# Design review: a nanobody against a putative bacterial transcriptional regulator

The starting design was a nanobody that sat against a largely helical, positively charged face of a putative bacterial transcriptional regulator. All structures and binding outcomes described here were computed, not measured.

Target sequence: MIKCHLSRLMGERKLKIIDVARGSGVPRHMVAKLYYETAKRIDLETIDRLCRFFNCQVGDLFEYIPEKHTDKQDETNQR

Starting nanobody: QVQLVESGGGSVQPGESLRLSCQASGRSIRSFYMAWYRQAPGKQRELVARIIRESFINYGDSAWGRFTISRDNTRNTVYLQMTSLNVEDTAVYYCNGLRVDDDDDVPAEDYWGRGTQVTVSS

Predicted structure:
């Protein structure tokens, strides 16, 4: 899966959704979708604007987490 | 109402440093987004640096690594420390203050200084 770290980046900097929307030019509803992790698609321009705003790389914003099919099965047994 | 007055502009040679100051009056700037913009002849105004909320700093592409924005809330003043200046940094530099409410329905209050000229030439 792809993990979006927008909420963490914002929390570390004490920023609200309105601050990111105003400062990056990304529409507030899109910032909210990324914050609450409900977005399924993202434009490269949105990624560019966010990276410019945070002065970060794409990899600071998004992280690939490999599927844990084996770990999920084992975690269910550990409960 | 907020009034912003820039100072510290002038003529310098390439490689030199310059510190701009923006004195605010009328209201504390502690809660404002404070920024420096610049406009060179024939170009559009561009962001140099901005402080959002308490301490988050957002730099424009041209300022990266050479310019530092800072704020002194006790003096109600914002600074721009510019180093390693070159001729492409020649522009009028503007102080900007934006008061933003967390409620989107409340209009933001936008304030601009009159600008200070920075000239870098041999």
């Amino acid at each position: 899966m792809i993990k979006c770290h927008l909420s963490r980046l914002m929390g570390e900097r004490k920023l609200k959704i309105i601050d990111v929307a105003r400062g990056s030019g990304v529409p507030r509803h899109m910032v909210a979708k990324l914050y609450y992790e409900t977005a399924k698609r993202i434009d490269l321009e949105t990624i560019d604007r966010l990276c410019r705003f945070f002065n970060c790389q794409v990899g600071d914003l998004f992280e690939y987490i490999p599927e844990k099919h084996t770990d999920k099965q084992d975690e269910t047994n550990q409960r | 109402q907020v009034q912003l007055v820039e100072s510290g502009g002038g003529s310098v040679q390439p490689g030199e440093s310059l510190r701009l100051s923006c004195q605010a009056s009328g209201r504390s700037i502690r809660s404002f987004y404070m920024a420096w913009y610049r406009q060179a002849p024939g170009k559009q105004r561009e962001l140099v640096a901005r402080i959002i909320r308490e301490s988050f700093i957002n730099y424009g592409d041209s300022a990266w690594g050479r310019f530092t924005i800072s704020r002194d809330n006790t003096r109600n003043t914002v600074y721009l420390q510019m180093t390693s200046l070159n001729v492409e940094d020649t522009a009028v530099y503007y102080c900007n203050g934006l008061r933003v409410d967390d409620d989107d329905d409340v209009p933001a209050e936008d304030y601009w200084g009159r600008g200070t000229q920075v000239t870098v030439s041999s």

Numbering is sequential along each chain and follows no antibody scheme.

In CDR2, Phe56 lay against target Arg13, Leu15, Phe53 and Phe54, and binder Glu54 paired with target Lys14. Binder Ile52 and Arg53, with Tyr33 from CDR1, gathered around target Asp19. From CDR3, Val100 met target Arg22, while binder Asp102 and Asp104 formed salt bridges to target Lys16 and Arg28, respectively. This design was the first reference, meaning the best design so far, from which each candidate was made and against which it was judged.

## Candidate 1

Engineered into the reference, Y33L, R53E and N58M loosened predicted binding. Binder Tyr33 and Arg53 had made polar bonds to target Asp19, and binder Asn58 to the backbone of target Phe53. The candidate could not be placed reliably, but leucine and methionine cannot donate those bonds, and glutamate would probably repel the aspartate. The reference stood.

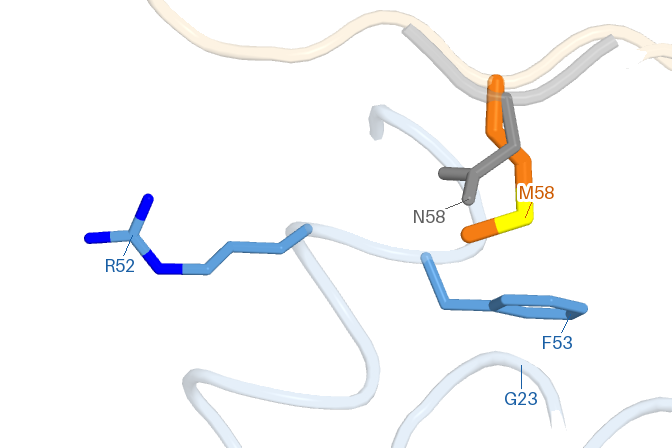
N58M near target Gly23, Arg52 and Phe53, with the variant overlaid on the earlier pose, the old side chain gray, the new one orange and target residues blue. Each close-up shows one of several predicted models, with close polar atoms joined by dashes; a bond that most other predictions lack is treated as absent in the text.

## Candidate 2

Our model suggested that R53P and D102Y hindered recognition of the target. They removed the charges that had paired with target Asp19 and Lys16, and proline may also have strained CDR2. Without a dependable pose, both explanations remained inferences. Neither change was kept.

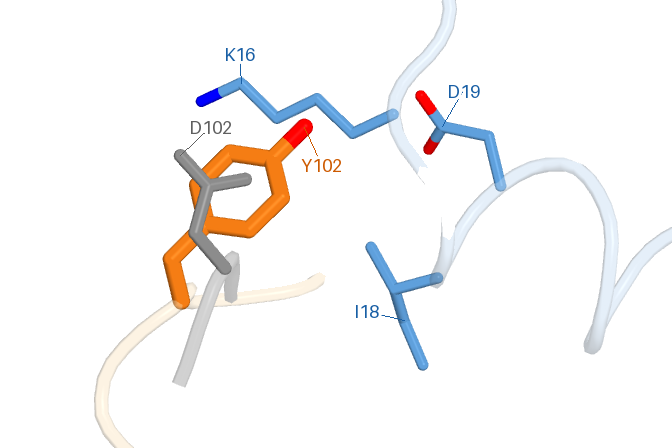
D102Y overlaid on the earlier pose, near target Lys16, Ile18 and Asp19.

## Candidate 3

The S31G, L98E and R99D variant looked, in prediction, like neither a better nor a worse binder than the reference, which was retained. None of the original residues had held a steady contact with the target, which may explain the tolerance, although the candidate's own placement was uncertain.

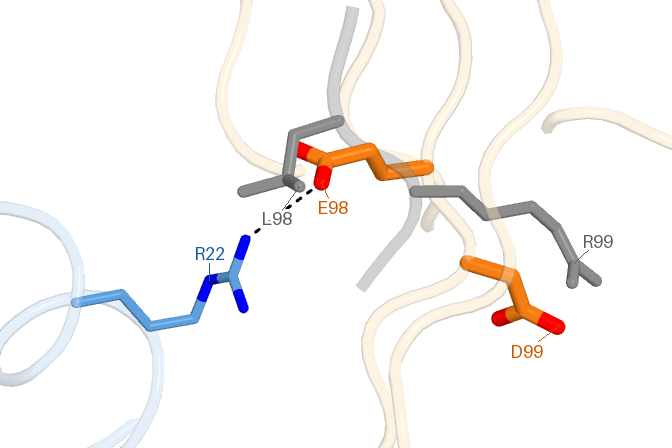
L98E and R99D, shown with target Arg22.

## Candidate 4

Given R50G, I52P and N58H, the model expected diminished binding. Binder Arg50 and Asn58 had hydrogen-bonded to the target backbone at Gly23 and Phe53, while binder Ile52 had rested on target Asp19 and Phe53. No trustworthy pose emerged, but glycine and proline plausibly cost both contact surface and loop shape. The changes were dropped.

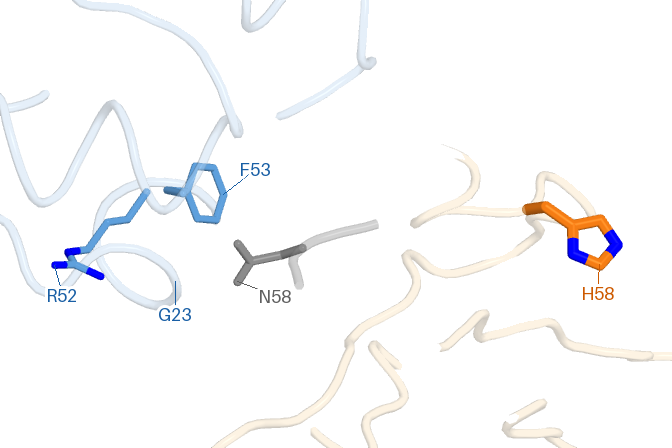
N58H overlaid on the earlier pose, near target Gly23, Arg52 and Phe53.

## Candidate 5

Built into the reference, F56Y, N58Q and A108P tightened predicted binding, and all were carried forward. Binder Tyr56 kept a ring against target Arg13, Leu15 and Phe53 and added hydrogen bonds to the backbone of target Phe53 and Phe54. Binder Gln58 preserved its predecessor's backbone bond, while Pro108, like the alanine, only grazed target Arg22.

Elsewhere, binder Val100 gained contact with target Ile18, and binder Arg50 and Asp61 lost their bonds to target Gly23 and Arg52. The new hydroxyl was a likely contributor, though it was never tested alone.

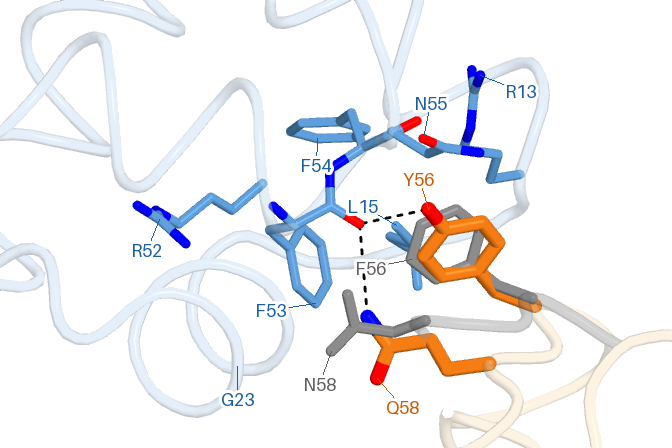
F56Y and N58Q, with target residues including Arg13, Leu15, Phe53 and Phe54.

## Candidate 6

The model suggested that Y33W and D102E enhanced recognition, making this the new reference. Binder Trp33 retained the hydrogen bond to target Asp19 and spread its larger ring over target Arg22 and Gly23. Binder Glu102 maintained the salt bridge to target Lys16, and binder Leu98 and Pro108 settled against target Arg22. Broader packing with the side-chain bonds preserved may account for the gain.

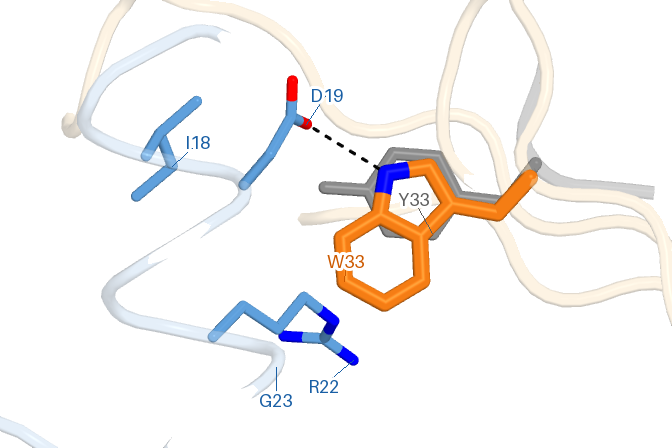
Y33W beside target Ile18, Asp19, Arg22 and Gly23.

## Candidate 7

The R50N, I52L and R53V variant looked like a far worse binder in the model and was set aside. Binder Arg50 had only brushed the target, but Ile52 had fitted against target Leu15, Asp19 and Phe53. Valine could not replace the salt bridge from binder Arg53 to target Asp19, a plausible cost that the uncertain pose could not confirm.

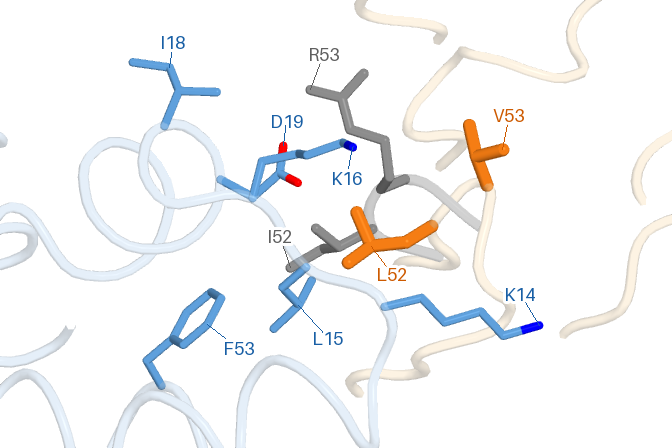
I52L and R53V overlaid on the earlier pose, near target Leu15, Asp19 and Phe53.

## Candidate 8

With I52L and E54Q, expected binding was greatly diminished, so the reference stayed. Leucine branches differently from isoleucine and may have fitted poorly among target Leu15, Asp19 and Phe53. Glutamine removed a negative charge beside target Lys14. The model found no reliable arrangement, and either seemingly mild change could have been responsible.

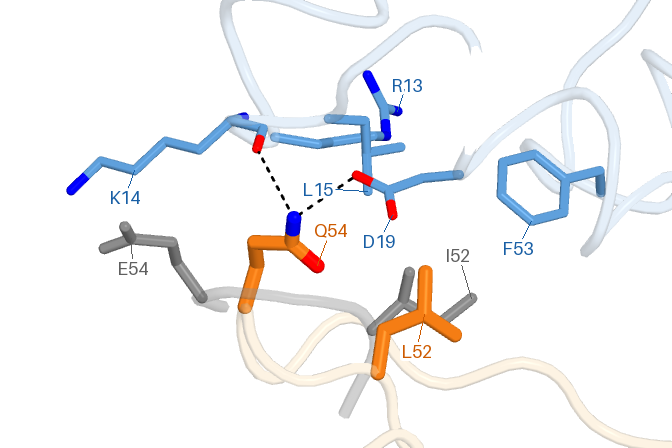
I52L and E54Q, with target Lys14, Leu15, Asp19 and Phe53.

## Candidate 9

Introduced together, R53Y, E54D and Y56Q sharply loosened predicted binding and were discarded. They removed the charge facing target Asp19, shortened the acid beside target Lys14, and took away the ring lying on target Arg13, Leu15, Phe53 and Phe54. The resulting pose was unresolved, but CDR2 had probably lost much of its fit.

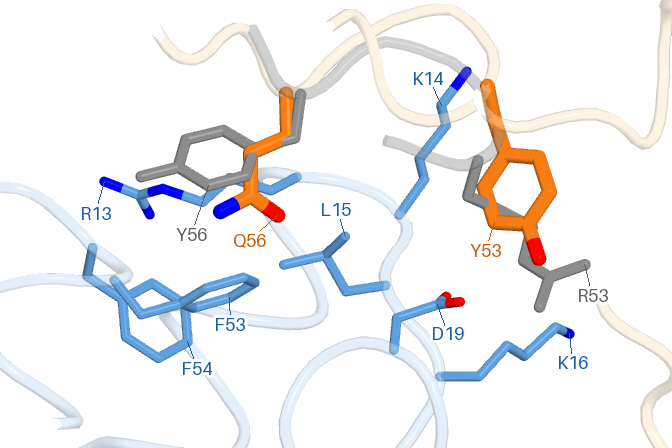
Y56Q and R53Y overlaid on the earlier pose, near target Arg13, Leu15, Asp19, Phe53 and Phe54.

## Candidate 10

Our model suggested that R53A and L98F severely hindered recognition, and neither was kept. Binder Ala53 could form no salt bridge and scarcely reached the target. Its neighbours suffered too: binder Ile52 came away from target Leu15 and Asp19, and binder Glu54 from target Lys14. Since binder Phe98 still lay against target Arg22, the missing arginine was the likelier cause.

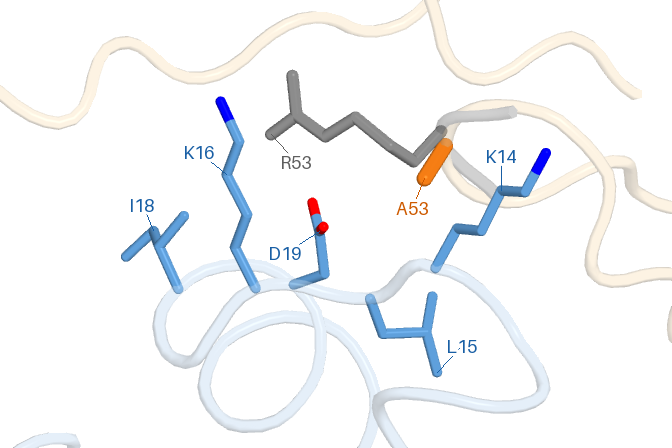
R53A near target Lys14, Leu15, Lys16 and Asp19.

## Candidate 11

The W33D, D101K and D104S variant looked like a much poorer binder in prediction and went no further. It could not be positioned with confidence. Judging from the reference, W33D traded a broad ring for an acid beside target Asp19, D104S removed the salt bridge to target Arg28, and D101K brought positive charge toward an already basic surface.

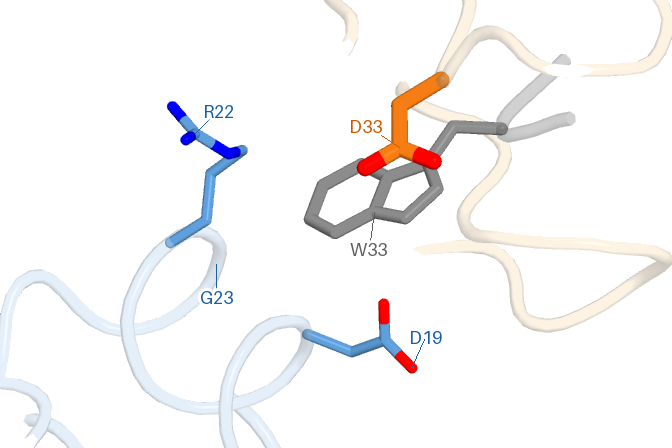
W33D, shown with target Asp19, Arg22 and Gly23.

## Candidate 12

Given D101Y, D104E and D105Y, the model expected improved binding, and the candidate became the reference. The contacts did not explain why. Binder Tyr101 only skimmed target Ile18, and binder Tyr105 made no lasting contact. Binder Glu104 stayed against target Arg28 without the earlier salt bridge, while binder Leu98 lost its packing with target Arg22.

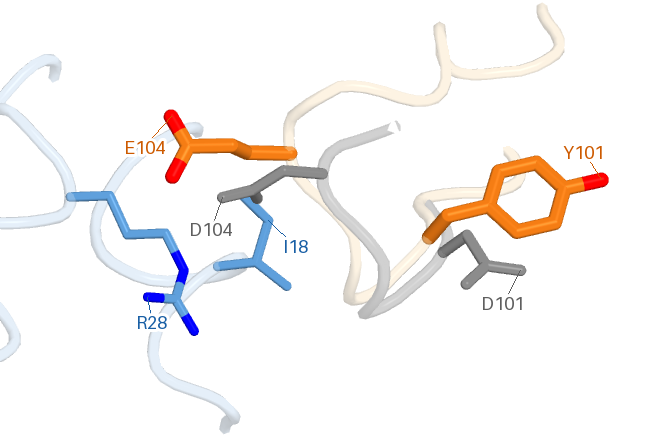
D104E and D101Y, with target Ile18 and Arg28.

## Candidate 13

Engineered into the reference, I52T, Y56D and E104D greatly loosened modelled binding and were rejected. The nanobody adopted a different pose, in which its Thr52 had no stable partner and its Asp56 and Asp104 paired with target Lys72 and Arg41. Those salt bridges apparently could not make up for the lost hydrophobic packing around target Leu15 and Phe53.

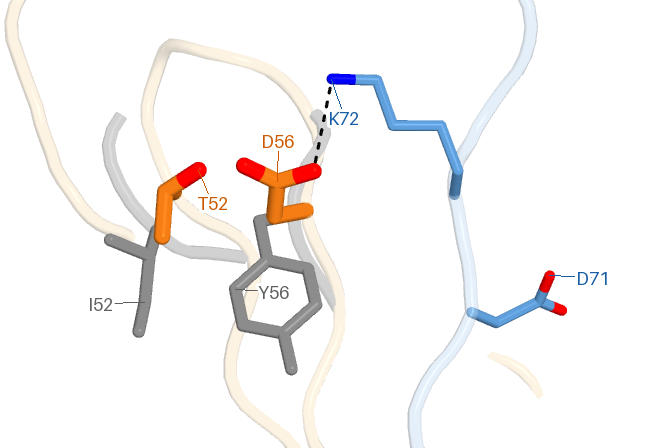
Y56D and I52T, with the old binder overlaid on the new pose near target Asp71 and Lys72.

## Candidate 14

The model suggested that R30S, R99K and D110N left recognition essentially unaffected, so the reference was unchanged. None of these binder positions engaged the target consistently before or after, which fitted the neutral result.

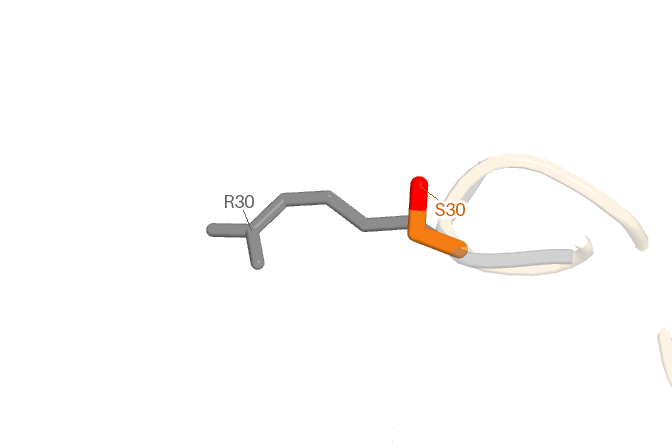
R30S, with no target residue near enough to be drawn.

## Candidate 15

The E54D, E104D and P108L variant looked like a far worse binder in the model and was not adopted. The shorter binder Asp54 still touched target Lys14 but lost the salt bridge. Binder Asp104 exchanged packing for a salt bridge with target Arg28, which also gained a hydrogen bond to the backbone of binder Glu102. Binder Leu108 remained on target Arg22. Reduced reach may have mattered, but these mixed shifts did not explain so large a drop.

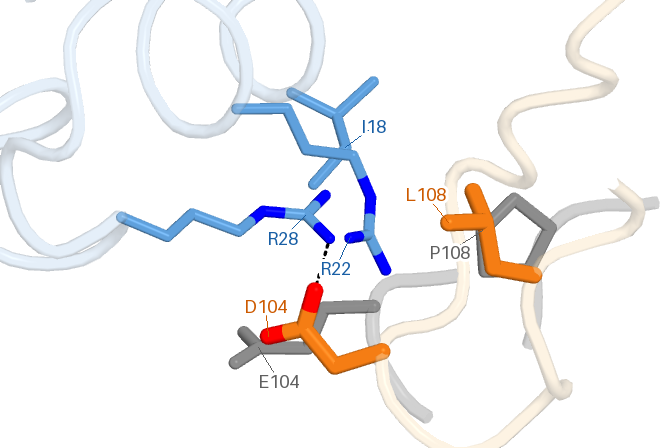
E104D and P108L, with target Ile18, Arg22 and Arg28.

## Candidate 16

Given S31N, S55E and R99K, expected binding improved, and all entered the reference. Binder Ser55 had merely grazed target Arg13, whereas the new glutamate lay along target Lys14 and formed a salt bridge with it. Binder Asn31 and Lys99 had no steady contacts, so S55E was the most plausible contributor, though it was not isolated.

Elsewhere, binder Leu98 returned to target Arg22 and binder Glu104 gained a salt bridge to target Arg28, while binder Glu102 lost its bridge to target Lys16.

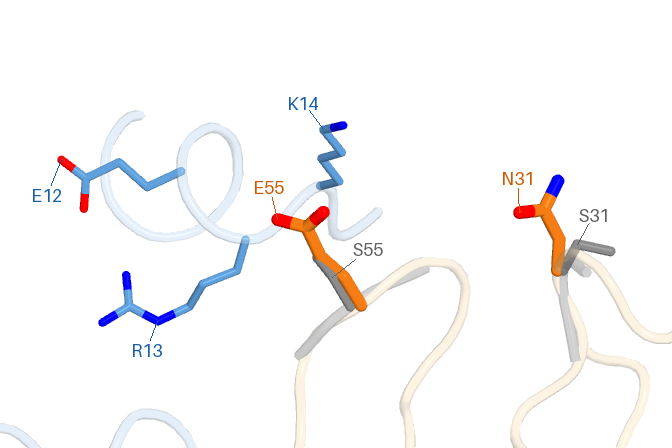
S55E and S31N, with target Glu12, Arg13 and Lys14.

## Candidate 17

Placed in the reference, E55S, V100T and Y101D markedly loosened predicted binding and were dropped. Binder Ser55 gave up the salt bridge to target Lys14. Binder Thr100, similar in size to valine but more polar, kept only glancing contact with target Ile18 and Arg22. Either loss could have mattered, while binder position 101 stayed peripheral.

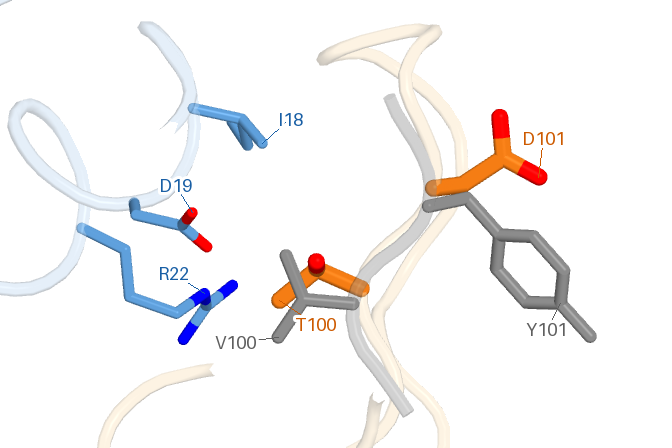
V100T and Y101D, with target Ile18, Asp19 and Arg22.

## Candidate 18

Our model suggested that W33Y and R53Y strongly hindered recognition, and the reference held. Both tyrosines hydrogen-bonded to target Asp19, but the salt bridge to it and the packing over target Gly23 were gone. Binder Ile52, Glu54 and Tyr56 also lost contacts. New bonds from binder Glu102 to target Lys16 and Arg28 evidently did not compensate, suggesting that ring size and charge mattered beyond hydrogen bonding alone.

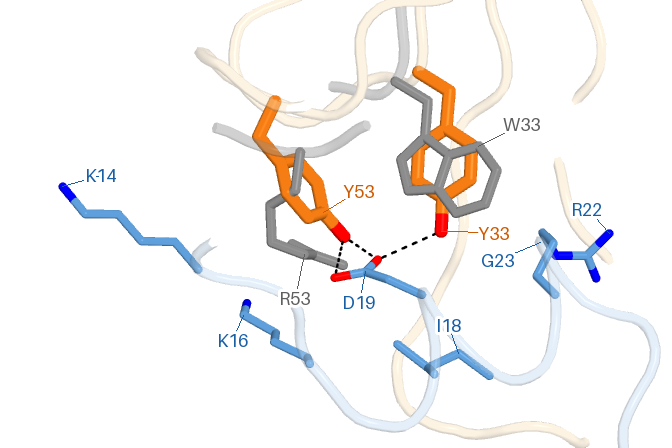
W33Y and R53Y, with target residues including Lys16, Asp19, Arg22 and Gly23.

## Candidate 19

The E55N, Q58G and Y101S variant looked like a much weaker binder in prediction and was not kept. Neutral binder Asn55 lost the pairing with target Lys14, and binder Gly58 had no side chain to bond to or rest on target Phe53. These losses probably outweighed the restored salt bridge between binder Glu102 and target Lys16. Binder Ser101 remained at the edge of contact.

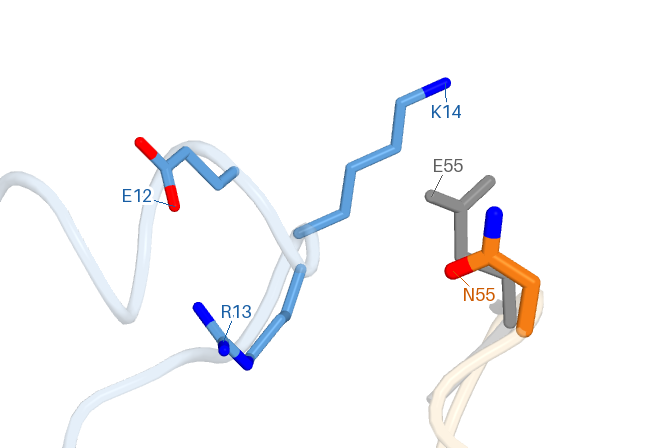
E55N near target Glu12, Arg13 and Lys14.

## The resulting design

Candidate 16 was the best overall, with far better predicted binding than the start and a confidently modelled interface. It carried S31N, Y33W, S55E, F56Y, N58Q, R99K, D101Y, D102E, D104E, D105Y and A108P.

Final sequence: QVQLVESGGGSVQPGESLRLSCQASGRSIRNFWMAWYRQAPGKQRELVARIIREEYIQYGDSAWGRFTISRDNTRNTVYLQMTSLNVEDTAVYYCNGLKVYEDEYVPPEDYWGRGTQVTVSS

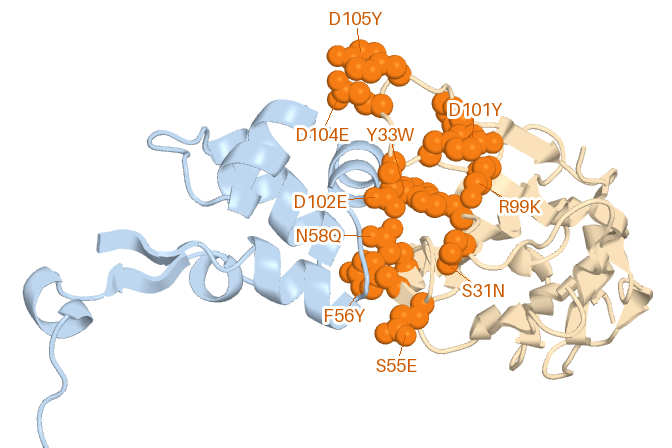
The whole final complex, with the target pale blue, the binder pale orange and side chains that differ from the start as orange spheres.

## What this target wants from a binder

Because changes always came in groups, the preferences at individual positions are inferred. Around target Asp19, the predictions favored a large aromatic hydrogen-bond donor, binder Trp33, together with the long, positive Arg53. On the hydrophobic patch around target Leu15 and Phe53, they favored the binder's beta-branched Ile52 and its Tyr56, which combined ring packing with hydrogen bonds to the target backbone. Binder Gln58 supplied an amide to the same stretch of backbone.

For the basic surroundings, the predictions favored glutamates: binder positions 54 and 55 at target Lys14, binder 102 at target Lys16, and binder 104 at target Arg28. The case for glutamate over aspartate was less clear at the latter two. Nonpolar binder Leu98, Val100 and Pro108 suited target Arg22, whose long side chain offers packing surface as well as charge. Binder positions 30, 31, 99 and 110 appeared tolerant, and any benefit of its Tyr101 and Tyr105 remained unexplained.

The predictions disfavored every candidate that replaced binder Ile52 or Arg53, removed the ring at position 33 or 56, or shortened or neutralized Glu54. They favored keeping that CDR1 and CDR2 core intact and adding complementary charge at its rim.